A lone glutamate stood among the valines and isoleucine of a helical stretch of the target, a DUF5615 family PIN-like protein from Frankiaceae. Two strand phenylalanines and several loops lay in the same site.

Target sequence: MLAENLSGRSDPEMLAAAVAENRIVFTLDRGFGNIRAYPPGSHSGIVVFRLDYQSARAVIAAVEDLVTQHDLTGAVTVVHRGLLRIRREGD

The starting binder was a 117-residue nanobody (VHH): QVQLVESGGGLVQPGGSLRLSCAASRSTSGFIFDGWYRQAPGKERESVASHLVGLPPDYADSVKGRFTISRDNAKNTVYLQMNSLKPEDTAVYYCTTIEYSRARFSWGQGTQVTVSS

The two are predicted to dock like this:
Amino acid sequence: MLAENLSGRSDPEMLAAAVAENRIVFTLDRGFGNIRAYPPGSHSGIVVFRLDYQSARAVIAAVEDLVTQHDLTGAVTVVHRGLLRIRREGD
Amino acid sequence: QVQLVESGGGLVQPGGSLRLSCAASRSTSGFIFDGWYRQAPGKERESVASHLVGLPPDYADSVKGRFTISRDNAKNTVYLQMNSLKPEDTAVYYCTTIEYSRARFSWGQGTQVTVSS
């Protein structure tokens, strides 16, 4: 409940602002994971956290790895159950 | 990038308490992730406490039950309450965050905590 609606202000206005400033969007809104609506390469990057998982520790470890180990520019990345699914342009 | 400044460290006896503060240069209401890490001399940096919005906080097993992470958005500050301190908690403590719509962790400069008789 809280997570999804906390990111409700991450609608088109927030995405446009992030693109204009060349920034990656971090969001809890699962809709941003739709690569048909948000094709990789059409924005500066989107990371979606899916919080329907069993371990906060696994998710947090994935977040730490994601930010320090990967270039996420332009990608759509979904963090789910402590795993990263990265969709890049041309994939 | 947000500037983070840690404070509240110092010398404390075993069993004592300290409250670390991490003052942010921007509104903390935009923080999706708050983390406290520590690094003792000769050791790798390790996660101590972490909070991702929408999940309960997570703690290292060595501090669980003794440390509590929290945030006060009115003061743009993240806290680490450290109780029942032990000599093995001696380290430099760093805060970090991920801002909504930002690509990377922001890190503070660190604050020294020394637990010694």

All structures and binding effects described here were computed, and none was measured. Residues are numbered sequentially along each chain, not by an antibody scheme, and every change was made in the binder.

## Mutant 1

Y59E in CDR2 came with Y100K and A103V in CDR3. The starting design, the first incumbent, had no reliable placement on the target, so the old residues had no assignable contacts. Relative to it, the changes made the predicted interaction weaker. The mutant had no reliable placement either, so contacts could not explain the loss.

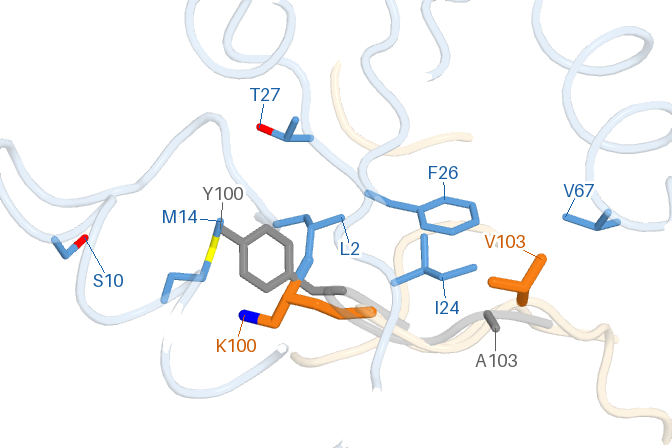
Y100K and A103V near target I24, F26 and V67, with old side chains gray, new ones orange and target residues blue. Throughout, dashed lines are the polar contacts of just the one model drawn; some don't hold up in repeat predictions, and the text doesn't count them.

## Mutant 2

V53W in CDR2 joined S101D and A103Y in CDR3, again at positions without known contacts. In the modelled complex, this mutant bound less favorably than the incumbent. Two added aromatic side chains and an acid left the pose uncertain.

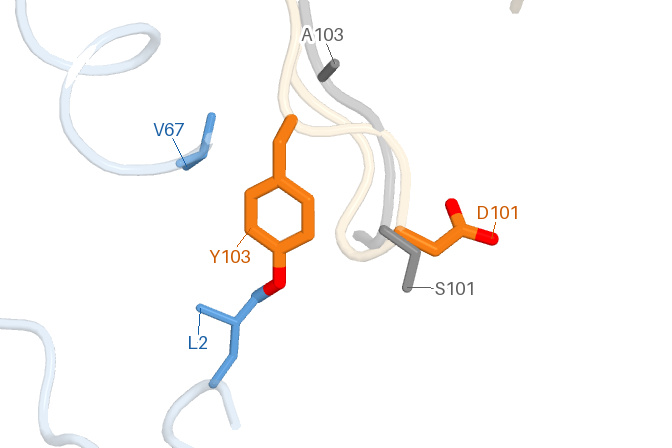
S101D and A103Y near target L2 and V67, with the old binder laid onto the new pose.

## Mutant 3

S50T added a methyl group in CDR2, and R102G removed a long, charged side chain from CDR3. Neither old residue had a known partner. Predicted binding stayed about level. No defined pose emerged, and the starting design remained the incumbent.

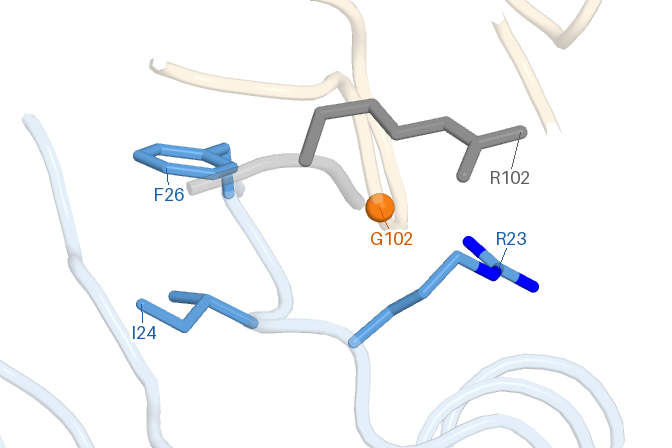
R102G near target R23, I24 and F26.

## Mutant 4

S50T returned with Y59F and S101I, which each removed a hydroxyl from the still unplaced binder. This mutant was predicted to bind less avidly than the incumbent. Its greasier loops found no dependable position, and the cause stayed unclear.

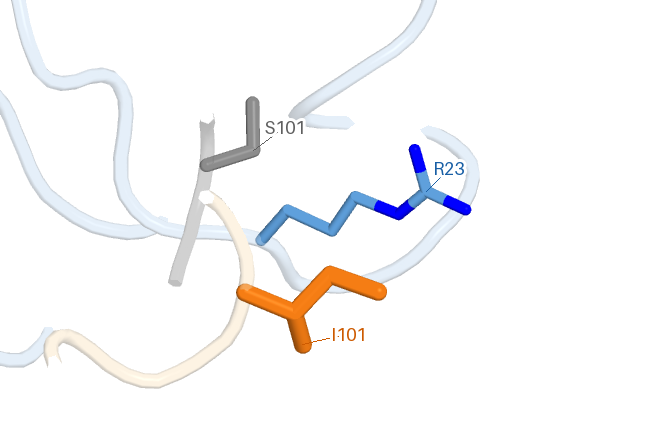
S101I near target R23, with the old binder laid onto the new pose.

## Mutant 5

G30A, I32V and F33Y altered CDR1, where no contacts had been established. Together they made the nanobody bind better in the prediction, and this mutant became the incumbent.

A defined pose appeared. Binder V32 rested on target F26, while binder Y33 lay against target E64 and hydrogen-bonded to it. Binder A30 made no steady contact. Tyrosine's hydroxyl offers a carboxylate a donor that phenylalanine lacks and may have helped anchor the pose, but the three changes were not tested separately.

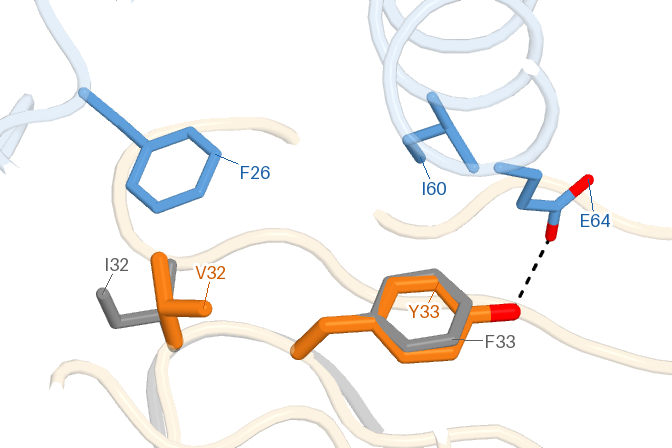
I32V and F33Y near target F26, I60 and E64, with the old binder laid onto the new pose.

## Mutant 6

L55S replaced a CDR2 leucine that touched target A56 and V59, and A103L enlarged a CDR3 alanine that touched target L72. Relative to the incumbent, the pair made the computed interaction far weaker. The pose became uncertain. Serine may have uncovered a hydrophobic patch on the helix, or leucine may have crowded CDR3.

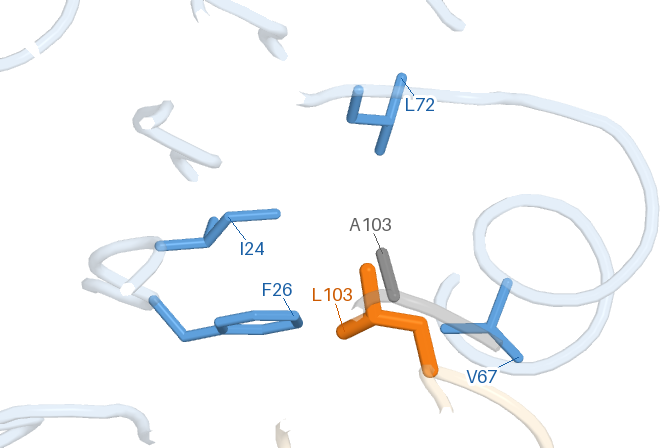
A103L near target I24, F26, V67 and L72.

## Mutant 7

G54Y, Y59W and S101G were combined. Binder G54 had no steady contact, Y59 hydrogen-bonded through its backbone to target R57, and S101 grazed target N22 and R23. In the modelled complex, the mutant bound less favorably than the incumbent. It lacked a reliable pose. Removing one glycine and adding another could have altered both loops' shapes, though the contacts did not settle this.

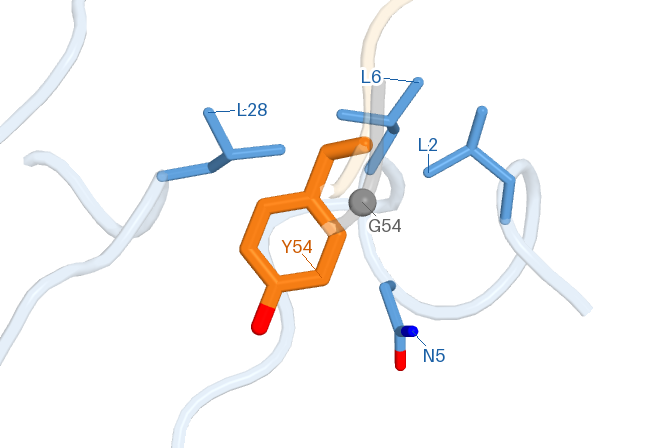
G54Y near target L2, N5, L6 and L28.

## Mutant 8

D58H replaced a CDR2 aspartate that lay against target R57 in a salt bridge, and R104Y replaced a CDR3 arginine that only brushed target V67 and D71. The mutant was expected to bind less avidly than the incumbent. It could not be placed with confidence. Histidine cannot supply the negative charge that suits an arginine, which was a plausible but unisolated cause.

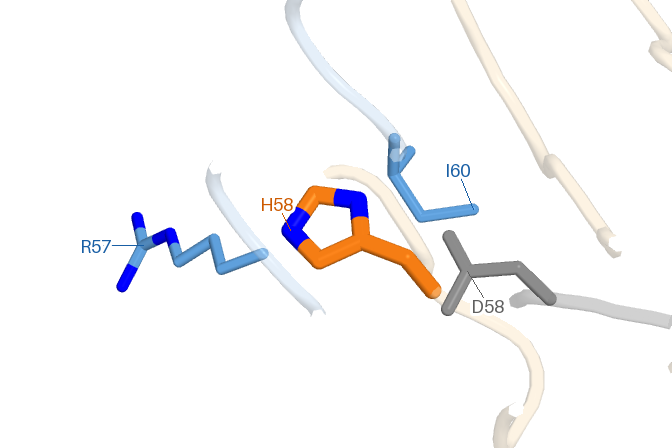
D58H near target R57 and I60.

## Mutant 9

V32I, L52I and Y100G spanned all three CDRs. Binder V32 touched target F26, and L52 touched target I60 and V63. Binder Y100 lay on target M1 and R23 and shared a backbone-to-backbone hydrogen bond with target I24. The changes made the nanobody bind worse in the prediction.

Binder I32 kept the F26 contact and I52 added target V59, but G100 only grazed target I24. The pose shifted, and binder P56 left target A56. Losing the tyrosine's packing and backbone pairing seemed the likeliest cost.

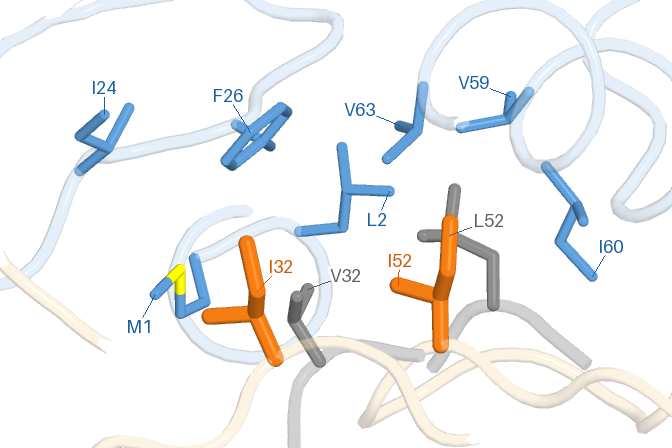
L52I and V32I near target F26, V59, I60 and V63.

## Mutant 10

L55V, P56Y and Y100W came next. Binder L55 and P56 both touched target A56, with L55 also on target V59, while Y100 met target M1, R23 and I24. Relative to the incumbent, the predicted interaction was far weaker. No trustworthy pose remained. Shortening one CDR2 side chain while replacing its rigid proline neighbor may have spoiled the fit to the helix, and tryptophan may have been too bulky.

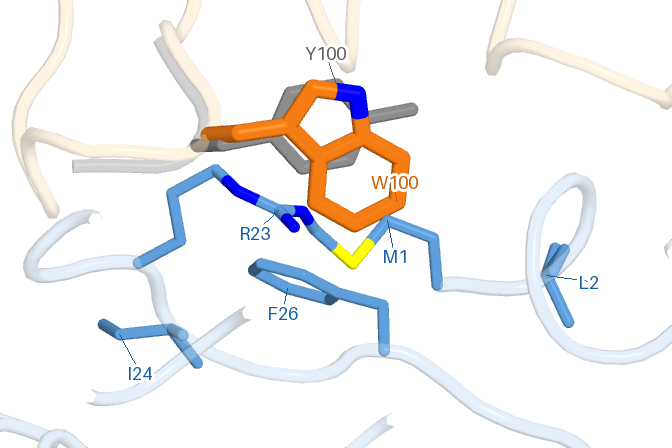
Y100W near target M1, R23, I24 and F26, with the mutant laid onto the earlier design's pose.

## Mutant 11

R102G and F105R both lay in CDR3. Binder R102 had no steady contact, and F105 rested on target E64, V67 and T68. In the modelled complex, the mutant bound far more favorably than the incumbent and replaced it.

Binder R105 lay along target E64 and formed a salt bridge with it, while G102 lightly touched target N22, I24 and T73. Binder Y33 gained packing against target I60, as did A103 against target V67, although binder S50 lost its hydrogen bond to E64. Pairing the glutamate with a positive charge probably helped, and glycine may have let the loop settle. R102G had brought no evident gain alongside S50T in mutant 3, before there was a defined pose.

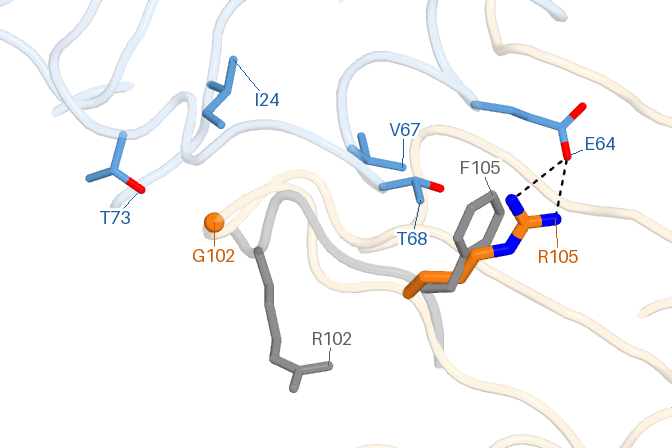
F105R and R102G near target I24, E64, V67, T68 and T73.

## Mutant 12

G102R restored arginine where glycine had skimmed target N22, I24 and T73, and A103D replaced the alanine on target V67. Predicted binding dropped sharply. The pose was no longer defined. A carboxylate is costly to bury against valine, so the aspartate was a reasonable suspect, though the arginine may have contributed.

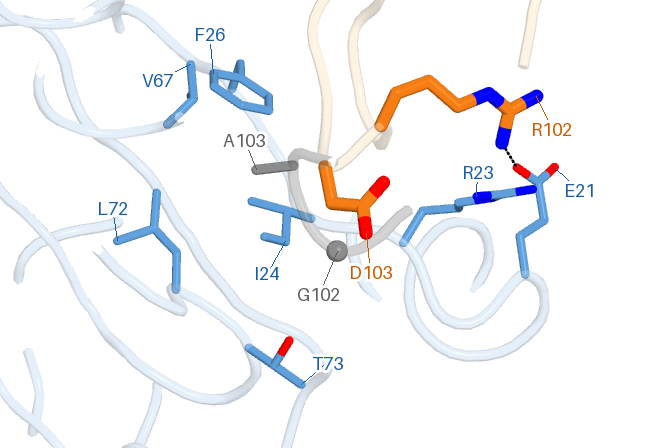
A103D and G102R near target I24, F26, V67, L72 and T73.

## Mutant 13

G102R replaced the same lightly touching glycine, this time with R105Y at the salt bridge to target E64. The mutant was predicted to bind less avidly than the incumbent.

Binder Y105 rested on target V67, and R102 grazed target I24 and T73. Target E64 lost the salt bridge and a hydrogen bond from binder Y37, but regained one from S50. Binder Y33 left target I60, A103 moved from target V67 to L72, and R104 gained a salt bridge to target D71. The new contacts apparently did not repay those lost around the glutamate.

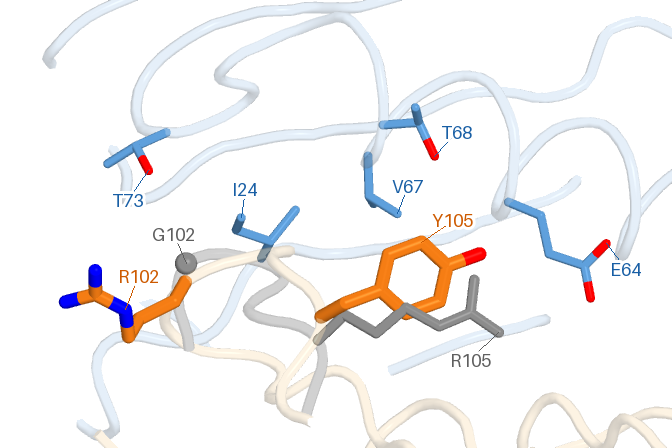
R105Y and G102R near target I24, E64, V67, T68 and T73.

## Mutant 14

L55Y alone replaced the CDR2 leucine that now touched target L2, A56 and V59. It made the nanobody bind worse in the prediction. Tyrosine touched the same residues, so the contacts did not explain the loss. Its flat ring and polar tip may have suited this aliphatic patch less well.

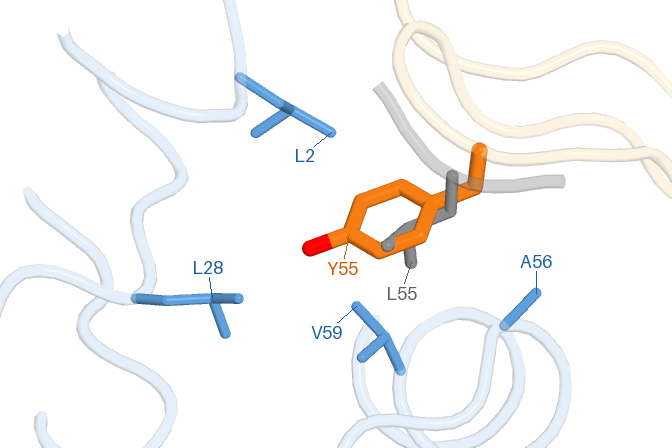
L55Y near target L2, L28, A56 and V59.

## Mutant 15

V32L, Y33V and S101L were combined. Binder V32 touched target F26, Y33 lay on target I60 and E64 with a hydrogen bond to the latter, and S101 hydrogen-bonded to the backbone of target N22. Relative to the incumbent, the computed interaction was far weaker. The placement became unreliable, perhaps because aliphatic side chains could replace neither hydroxyl's hydrogen bond.

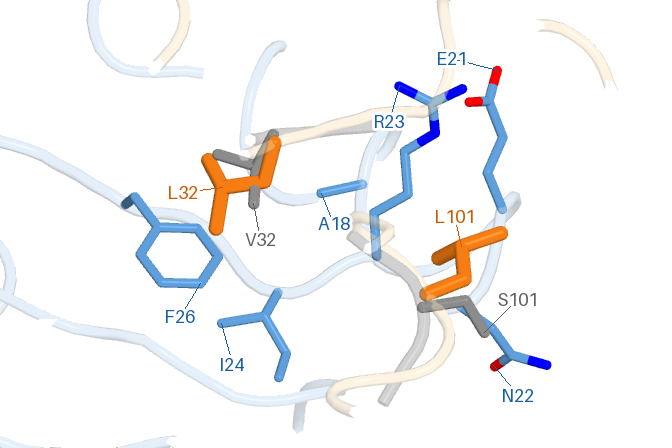
S101L and V32L near target N22, R23, I24 and F26, with the mutant laid onto the earlier design's pose.

## Mutant 16

R105N alone put a short, neutral amide in place of the arginine paired with target E64. In the modelled complex, the mutant bound far less favorably than the incumbent. It had no dependable pose, and here the loss belonged to one position. Both charge and reach probably mattered, since designs with phenylalanine or tyrosine here had held a pose without that salt bridge.

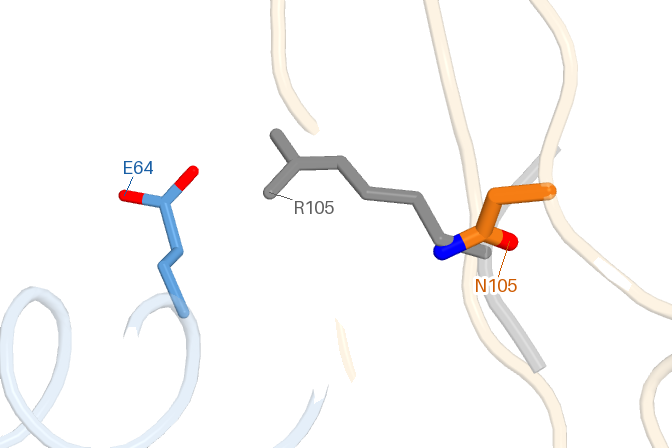
R105N near target E64, with the mutant laid onto the earlier design's pose.

## Mutant 17

L52M replaced the CDR2 leucine that touched target L2, I60 and V63. Predicted binding rose, and the mutant became the incumbent.

Binder M52 gave up target L2, kept I60 and V63, and added V59 and the strand residues F26 and F49. Methionine's longer, unbranched side chain probably reached farther into the hydrophobic space between helix and strands than leucine, or the isoleucine of mutant 9. Its sulfur is also a good partner for aromatic rings.

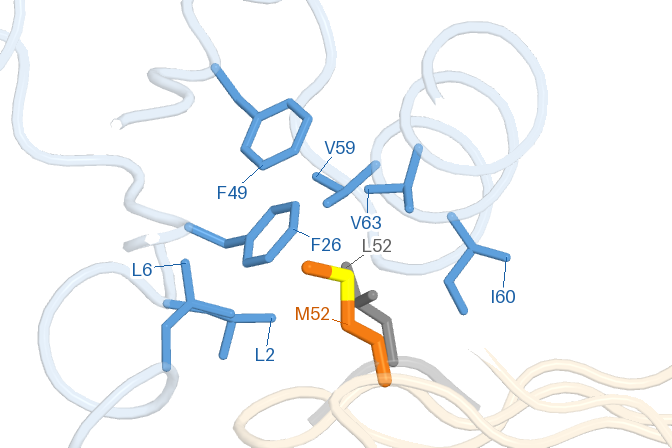
L52M near target F26, F49, V59, I60 and V63.

## Mutant 18

Y33L removed the tyrosine that covered target I60 and hydrogen-bonded to target E64, and G102E replaced the glycine brushing target I24 and T73. The mutant was expected to bind far less avidly than the incumbent. Its pose was uncertain. Losing the tyrosine was a plausible cause, as in mutant 15, but the added acid could also have disturbed CDR3.

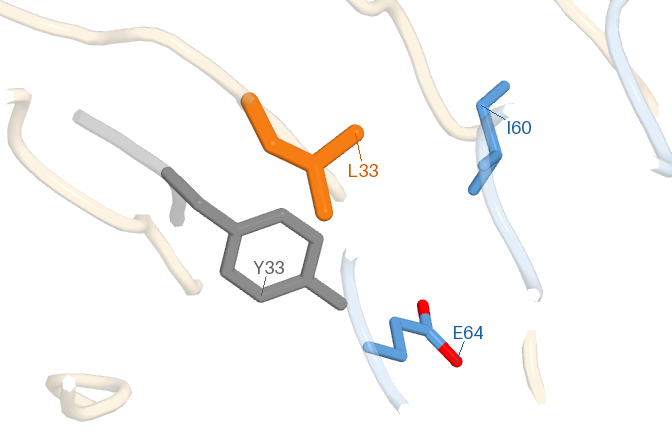
Y33L near target I60 and E64.

## Mutant 19

D58W, I98L and S101A replaced, respectively, the salt-bridge partner of target R57, an isoleucine on target V67, and the serine bonded to the backbone of target N22. They made the nanobody bind far worse in the prediction.

The binder took a different pose. Its W58 lay against target Q69 and hydrogen-bonded to that residue's backbone, L98 touched target A62, and A101 had no steady contact. Removing two polar anchors together may have released the earlier arrangement.

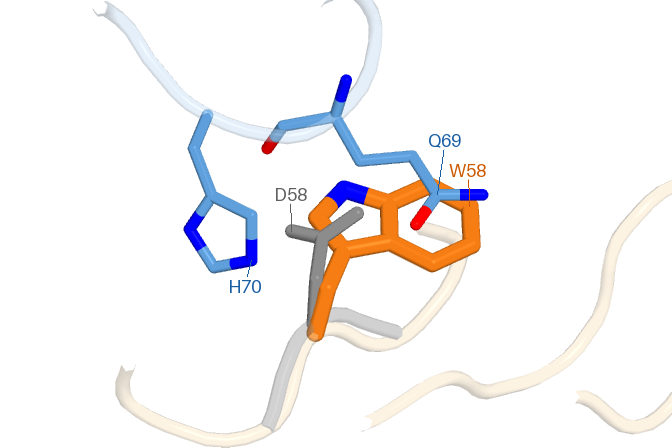
D58W near target Q69 and H70, with the old binder laid onto the new pose.

## The resulting design

Mutant 17 was the best design overall, with predicted binding far better than that of the start. It carried G30A, I32V, F33Y, L52M, R102G and F105R.

Final sequence: QVQLVESGGGLVQPGGSLRLSCAASRSTSAFVYDGWYRQAPGKERESVASHMVGLPPDYADSVKGRFTISRDNAKNTVYLQMNSLKPEDTAVYYCTTIEYSGARRSWGQGTQVTVSS

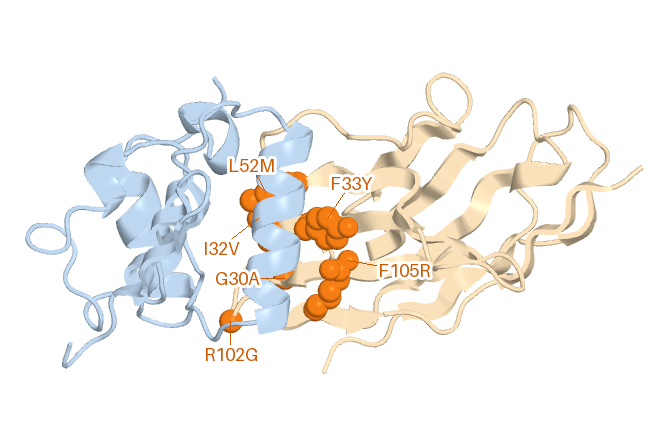
The whole final complex, with the target pale blue, the binder pale orange and side chains that differ from the start as orange spheres.

## What this target wanted

The predictions favored surrounding target E64 with hydrogen-bond donors and a long, positive side chain, supplied by binder Y33, framework Y37 and R105. They also favored aliphatic packing on the nearby hydrophobic surface. Flexible binder M52 spanned the helix and both phenylalanines, L55 covered target L2, L6, A56 and V59, V32 met target F26, and I98 and A103 met target V67.

Polar contacts completed the modelled interface. Binder D58 and framework D61 formed salt bridges with target R57, although binder K64 placed a like charge nearby. Binder Y100 and S101 hydrogen-bonded to the target backbone at I24 and N22.

Only binder positions 52, 55 and 105 were tested alone. There the predictions favored methionine, leucine and arginine, and argued against tyrosine at 55 and asparagine at 105. Less directly, the combined changes favored keeping tyrosine at 33 and 100, an acid at 58, serine at 101 and small residues at 102 and 103, and avoiding bulk or charge on that last pair.